# Fitting a minibinder to a GntR-type protein

This site on an HTH gntR-type domain-containing protein mixes oily side chains, charged groups and exposed backbone. A binder must cover the oily parts while offering partners to any polar groups it takes from water. All structures and outcomes here are computed predictions, and none comes from an experiment.

Target sequence: MPADLRLPRYQQLRDDLAAQIARQQWRPGDAIPTEAELAKLYNVAVGTVRKAVDVLVAEGLLERFQGRGTFVRRASFASSLFRFFRFQNARGERRVPESRILKRDVLDAPSAPAAGLQIETGAPVIRLTRLRLLDGAPLLAEEIWLPYDRFEALATLELDAFGDLLYPLYETQCGQIVASAEETLTAEAVNATYARLLRIQAGDPVMVIERVARGYDRVPLEWRRSRGAAAHFRYHVDIR

Starting three-helix binder: SNADEMREILREMMELLAQLYDRARRNNDPISRRDVAELYRKARDLLERINRNGGRVSDDDEEILRILLVQFLLMIS

Co-folded model of the target and the binder:
Amino acid sequence: MPADLRLPRYQQLRDDLAAQIARQQWRPGDAIPTEAELAKLYNVAVGTVRKAVDVLVAEGLLERFQGRGTFVRRASFASSLFRFFRFQNARGERRVPESRILKRDVLDAPSAPAAGLQIETGAPVIRLTRLRLLDGAPLLAEEIWLPYDRFEALATLELDAFGDLLYPLYETQCGQIVASAEETLTAEAVNATYARLLRIQAGDPVMVIERVARGYDRVPLEWRRSRGAAAHFRYHVDIR
Amino acid sequence: SNADEMREILREMMELLAQLYDRARRNNDPISRRDVAELYRKARDLLERINRNGGRVSDDDEEILRILLVQFLLMIS
């Protein structure tokens, strides 16, 4: 890559080092040559190299470890594993929403839950209607579908015994451990039933989170749809 | 730095776990209380390990954080 000869020498060096990182001459986590080695390689003063490396460290491409060298910085963990919805109250303080089971039904699986659970349409299932609340205000209204044979104990459990955390309950009451989940995000106009639960107007936009949760054997344990007012959702990605 | 970001994520997770623990205690929910405390301890142990290593984060530390984040996100679902 040709250098712009009108730039200071440290800037020309910085640009060349950045280009080598981009071409993966050094991978994330690799040490780059020492400042003395770079000075010899580029036939410049060590101070010029140090200044170029300082810029790259400030820009987040390199990271120094005193006495260990200079390394290409690894990828950030920022936001990659957090839910799209983000649990914050009106003051911006992070909170975990409360869980309230409003209703429990035992019924024959409709086609969509049956497909999600990979069971036959008409197989017995438990449906939970759950509300998630943040500081008393409804955040999500959920329909949760469980195969009856794996979750039979929940069919007779008192609603107030469901507790705050559902997946720990699955383990202690039913021996079912959720190991992973896949989510699909869609949007719809809310119907009257969910509008009342969410304290919004029928027809208002909601995001729908459809989830399949699986055990360690990859068998679906739970299929759910969670609805929340679209205004509560912020999707943020840093494409790099 | 990557270590600074991981420490911030761990501190935030621990704060949320502390809130859940207090709520489980107030609600007399020993199952939730136990599981929350265990995850809190694991997060604290990782944070302390990163601090002892002078802030350098290994591939193992990153994988452990990923596992803890998955466990946290599933727990609060």

Each mutant is built on and compared with the current lead, initially this starting binder. Swapped residues are the binder's, and the residues they contact are the target's.

## 1. Positions 74, 75 and 77

What follows from glutamine in place of Leu74, phenylalanine in place of Met75 and lysine in place of Ser77?

Predicted affinity is far lower. Leu74 rests against Tyr167, Val178, Ala179 and Ser180, whereas glutamine keeps only Tyr167 and a hydrogen bond to Val178's backbone. Lys77 pairs with Glu183 but sits near positive Arg211. Lost packing and repulsion may outweigh Phe75's added contact with Pro168.

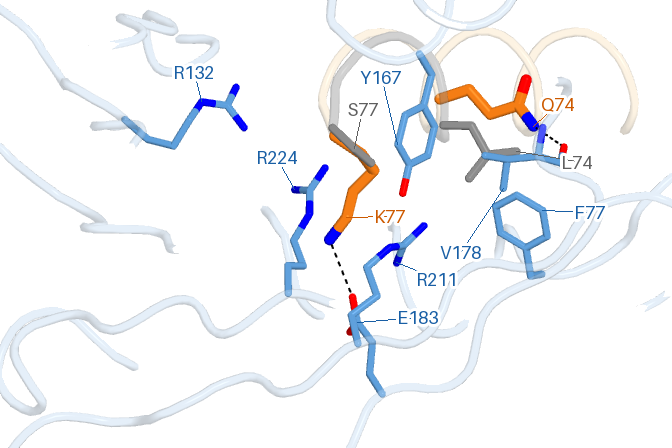
Swaps to Lys77 and Gln74 near target Tyr167, Glu183 and Arg211, with old side chains gray, new ones orange and target residues blue. These views use one predicted model apiece and draw its polar contacts as dashes; the discussion ignores those that don't recur across predictions.

## 2. Positions 2, 23 and 74

What about aspartate in place of Asn2, phenylalanine in place of Arg23 and isoleucine in place of Leu74?

This mutant is far less likely to bind, by the model. No reliable pose emerges, so explanations are tentative. Phenylalanine cannot reproduce Arg23's salt bridge with Asp164, and isoleucine's branching may fit Leu74's site poorly.

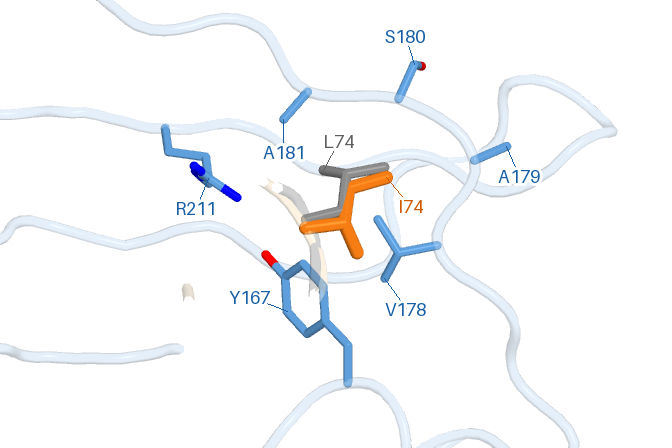
The swap to Ile74, overlaid on the earlier pose, near target Tyr167 and Val178.

## 3. Positions 19, 29 and 73

How does the binder fare with isoleucine in place of Gln19, glutamine in place of Asp29 and tryptophan in place of Leu73?

The swaps are expected to hurt. Positions 19 and 29 lose hydrogen bonds to the backbones of Arg94 and Asp164, respectively. Tryptophan reaches beyond Leu81 to Glu183 and Arg211, and the binder shifts, perhaps to accommodate the ring.

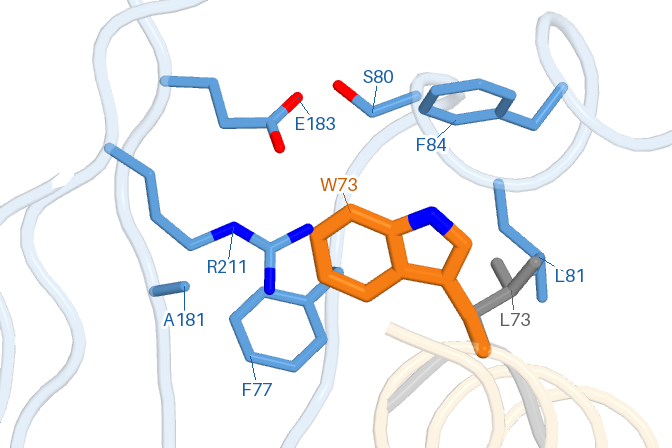
The swap to Trp73 near target Leu81, Glu183 and Arg211, with the old binder overlaid on the new pose.

## 4. Positions 6, 16 and 56

What comes of isoleucine in place of Met6, tyrosine in place of Leu16 and leucine in place of Arg56?

They are predicted to impair binding. Tyr16 adds contact with Phe82, and Leu56 with Phe65. However, binder positions 6 and 9 both leave Phe77 and binder Asp29 loses its hydrogen bond, which may cost more.

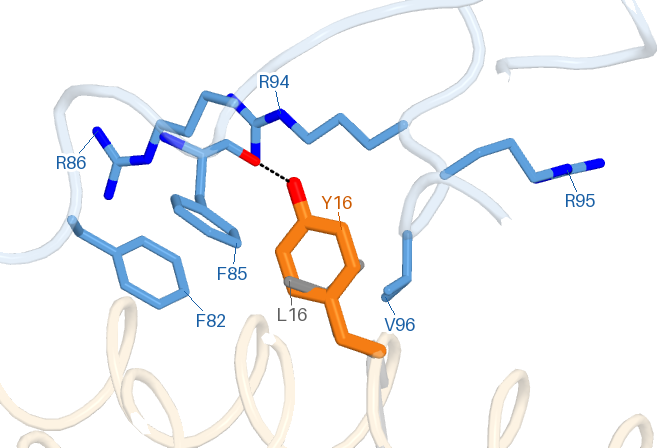
The swap to Tyr16 near target Phe82, Arg94 and Val96.

## 5. Positions 5, 23 and 62

What happens with glycine in place of Glu5, lysine in place of Arg23 and phenylalanine in place of Glu62?

Predicted affinity falls sharply. Lysine keeps the Asp164 salt bridge but loses arginine's hydrogen bonds to the Val96 and Pro97 backbone, suggesting that charge alone is insufficient. Glu5's hydrogen bonds and Glu62's salt bridge with Arg74 also vanish, so the cause may be shared.

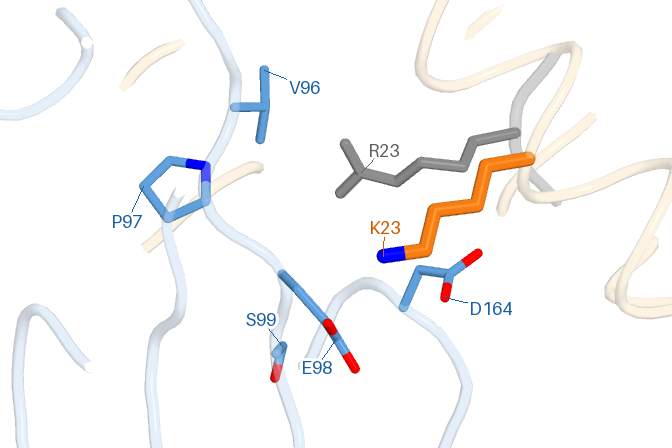
The swap to Lys23 near target Val96, Pro97 and Asp164.

## 6. Positions 1, 16 and 20

How about tyrosine in place of both Ser1 and Leu16, with tryptophan in place of Leu20?

By the model, binding is less likely. The rings at 16 and 20 keep the leucines' contact with Val96 and add Phe87, but the pose moves and binder Ile76 leaves Val96. Extra bulk may displace useful packing.

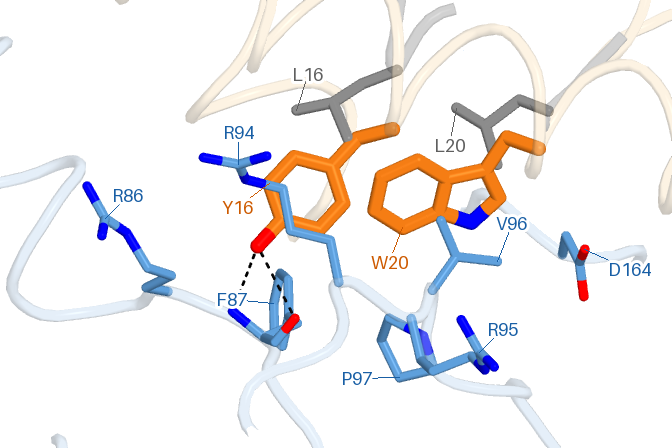
Swaps to Tyr16 and Trp20 near target Phe87 and Val96.

## 7. Positions 59, 63 and 70

What follows from glycine in place of Asp59, valine in place of Glu63 and histidine in place of Val70?

Predicted affinity is higher, and this mutant becomes the current lead. In a shifted pose, two positions without lasting contacts now engage. Val63 meets Ala22 and Leu61, while His70 hydrogen-bonds to the backbones of Ala58 and Ala179. These gains plausibly outweigh losing Asp59's salt bridge with Arg74.

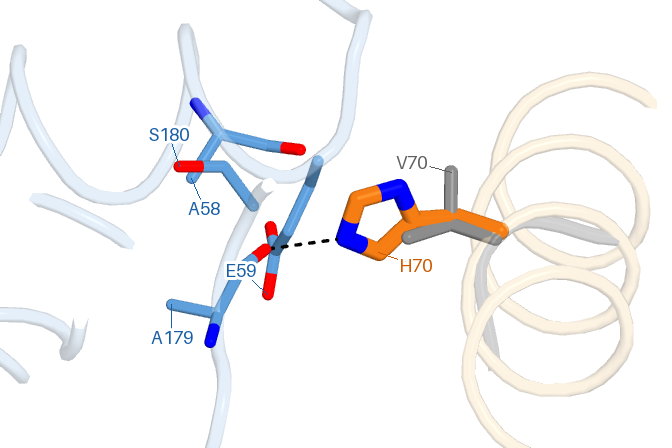
The swap to His70 near target Ala58 and Ala179, with the old binder overlaid on the new pose.

## 8. Positions 16, 23 and 76

What comes of phenylalanine in place of Leu16, valine in place of Arg23 and tyrosine in place of Ile76?

They are expected to hurt greatly. Valine cannot make Arg23's polar contacts, and Phe16 retains only Val96. Tyr76 touches Pro97 but gives up isoleucine's packing against Phe85 and Val96 and its backbone hydrogen bond to Arg132. Any of these losses could matter.

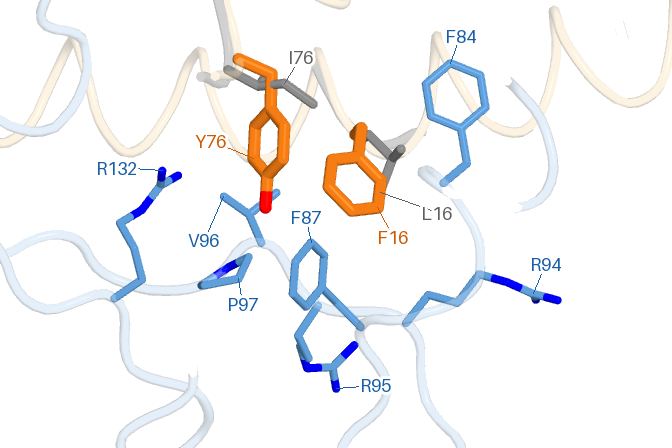
Swaps to Tyr76 and Phe16 near target Val96, Pro97 and Arg132.

## 9. Positions 19, 70 and 74

What does tyrosine do in place of each of Gln19, His70 and Leu74?

The mutant is much less likely to bind, by the model. Tyr19 loses the bond to Arg94's backbone, Tyr70 trades histidine's partners for Arg73 and Ser76, and Tyr74 bonds to Glu171 but leaves Ala179. The binder shifts, suggesting that the rings do not suit the previous fit.

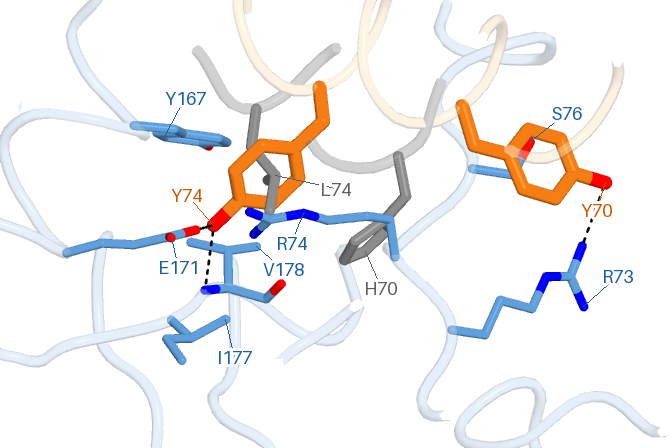
Swaps to Tyr74 and Tyr70 near target Arg73, Tyr167 and Glu171.

## 10. Positions 20, 65 and 74

What about glycine in place of Leu20, lysine in place of Leu65 and glutamate in place of Leu74?

These swaps are predicted to impair binding severely, and no dependable pose remains. The leucines cover Val96, Phe77 and the Tyr167 patch, respectively. Removing one side chain and charging the other two probably spoils that hydrophobic packing.

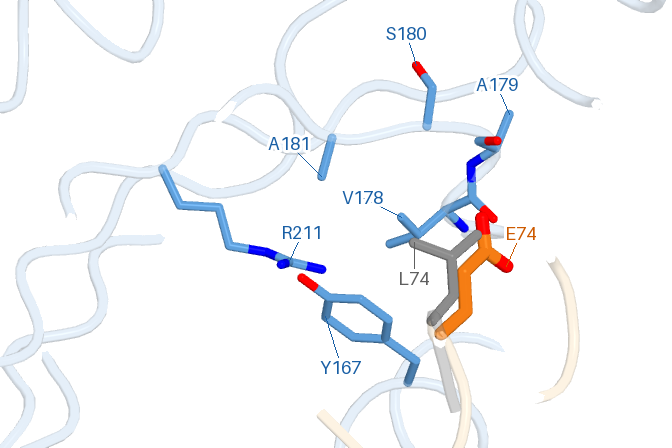
The swap to Glu74, overlaid on the earlier pose, near target Tyr167 and Val178.

## 11. Positions 9, 35 and 73

What happens with threonine in place of Ile9, alanine in place of Asp35 and asparagine in place of Leu73?

The swaps are expected to help, and all three pass into the current lead. Asn73 hydrogen-bonds to Ser80's backbone, where leucine only grazes Phe85. Ala35 stays against Pro168 while removing a negative charge near Glu171. Either change may offset Thr9's lost contact with Phe77.

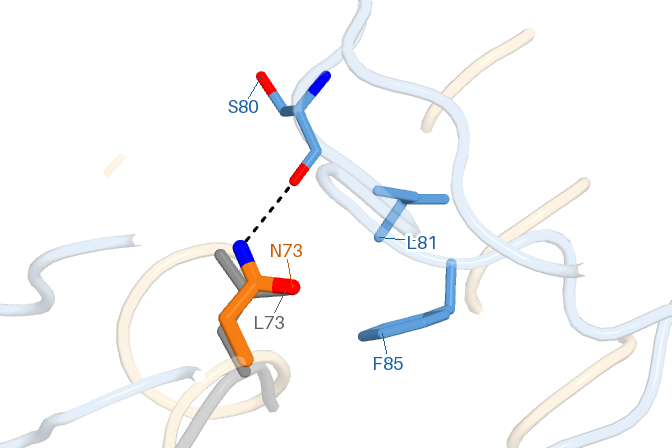
The swap to Asn73 near target Ser80, Leu81 and Phe85.

## 12. Positions 5, 66 and 77

How does the binder fare with valine in place of Glu5, lysine in place of Arg66 and leucine in place of Ser77?

Predicted affinity is about the same, so the current lead stays. Val5 disengages, and Lys66 keeps only Leu61 among arginine's partners. Leu77 loses serine's hydrogen bond to Arg211 but adds packing against Phe82, possibly compensating.

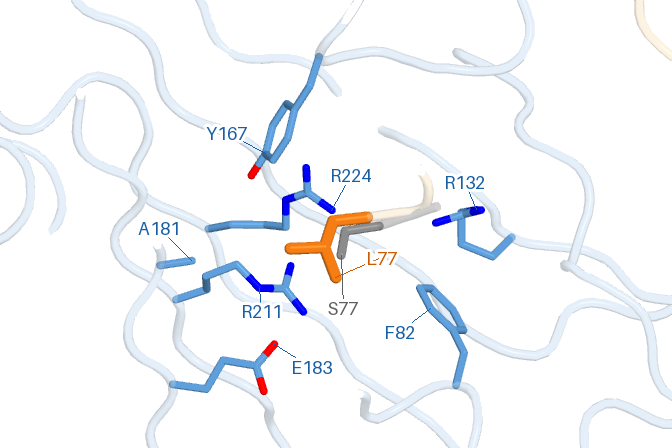
The swap to Leu77 near target Phe82, Tyr167 and Arg211.

## 13. Positions 29, 72 and 76

What follows from glycine in place of Asp29, valine in place of Phe72 and serine in place of Ile76?

Binding becomes far less likely, by the model. Gly29 loses the bond to Asp164's backbone, Val72 no longer reaches Leu81, and Ser76 gives up both Val96 packing and the Arg132 hydrogen bond. The smaller residues probably leave gaps.

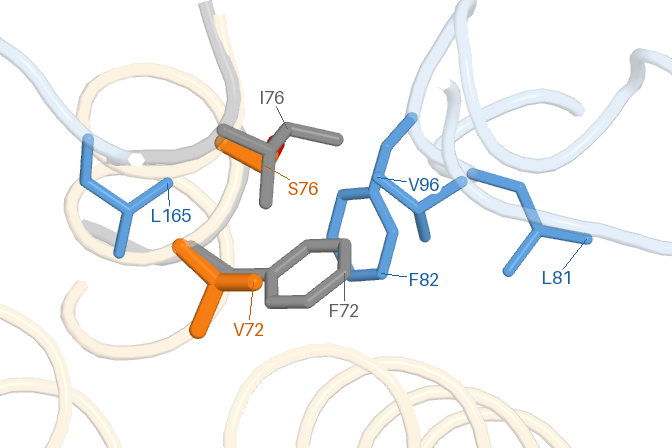
Swaps to Ser76 and Val72 near target Leu81 and Val96.

## 14. Positions 2, 62 and 73

How about lysine in place of Asn2, arginine in place of Glu62 and proline in place of Asn73?

Little change in binding is predicted, and the current lead stands. Positions 2 and 62 have only glancing contacts to lose. Proline exchanges the Ser80 hydrogen bond for packing against Phe84, so that bond appears replaceable.

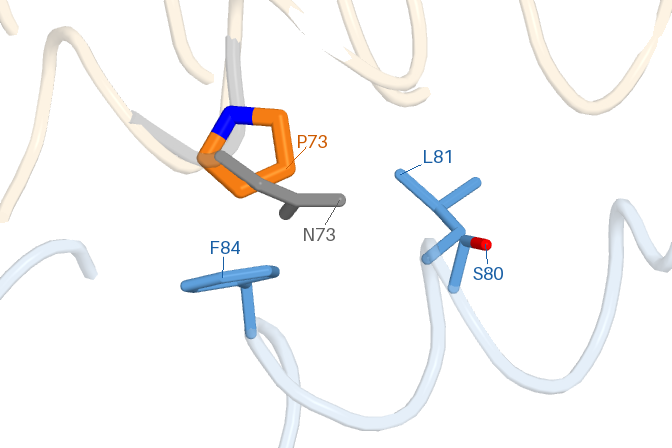
The swap to Pro73 near target Ser80 and Phe84.

## 15. Positions 60, 65 and 66

What comes of glutamate in place of Asp60, phenylalanine in place of Leu65 and methionine in place of Arg66?

Together they are expected neither to help nor to hurt, and are not kept. Glu60 loosens contact with Ala22, while Phe65 covers Phe77 as leucine does. Met66 stays against Leu61 and Ala75 without arginine's bonds to the Gly60 and Arg73 backbones, suggesting that these contribute little.

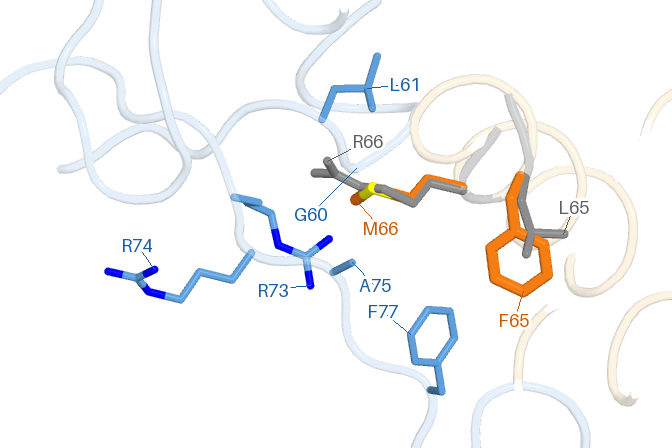
Swaps to Met66 and Phe65 near target Leu61, Ala75 and Phe77.

## 16. Positions 63, 66 and 67

What happens with alanine in place of both Val63 and Arg66, and leucine in place of Ile67?

Predicted affinity hardly moves, and the current lead remains. All three positions lose their packing against Leu61, so the contacts do not explain this tolerance. It hints that Val63 is not essential to mutant 7's gain.

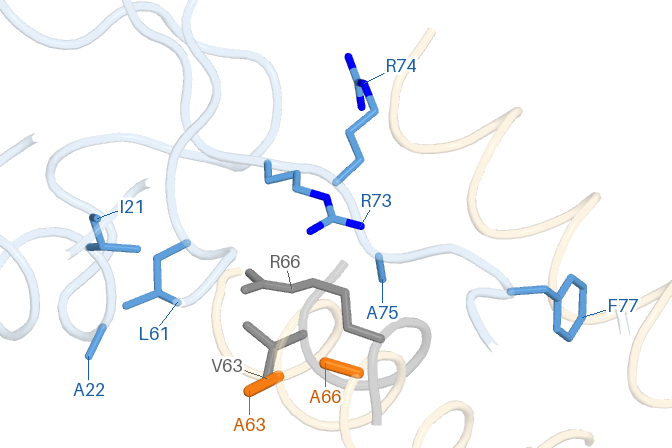
Swaps to Ala66 and Ala63 near target Ala22, Leu61 and Ala75.

## What this target wants

The overall best is mutant 11, which carries Thr9, Ala35, Gly59, Val63, His70 and Asn73. By the model, it is far more likely to bind than the start, and its interface is confidently predicted.

Final sequence: SNADEMRETLREMMELLAQLYDRARRNNDPISRRAVAELYRKARDLLERINRNGGRVSGDDEVILRILLHQFNLMIS

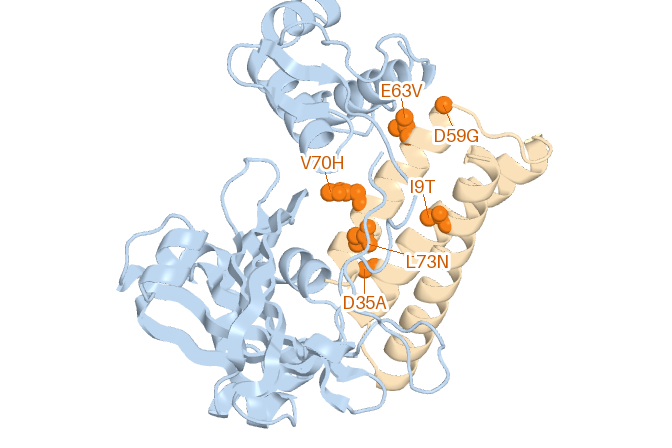
The final complex, with the target pale blue, the binder pale orange and side chains that differ from the start as orange spheres.

Because swaps come in groups, individual roles are inferred. The predictions favor medium-sized aliphatic side chains on the binder: Leu74 against target Tyr167 and Val178, and Leu16, Leu20 and Ile76 around target Val96. They also favor polar groups that reach target backbone: Arg23 at Val96 and Pro97, Asp29 at Asp164, and His70 at Ala58 and Ala179. A small neutral residue seems to suit binder position 35, and asparagine or proline position 73. Binder positions 63, 66 and 67 appear tolerant.

The predictions argue against aromatic rings at binder positions 16 and 20, tryptophan at 73, lysine at 77 beside target Arg211, and every tested replacement of the binder's Arg23, Leu74 or Ile76.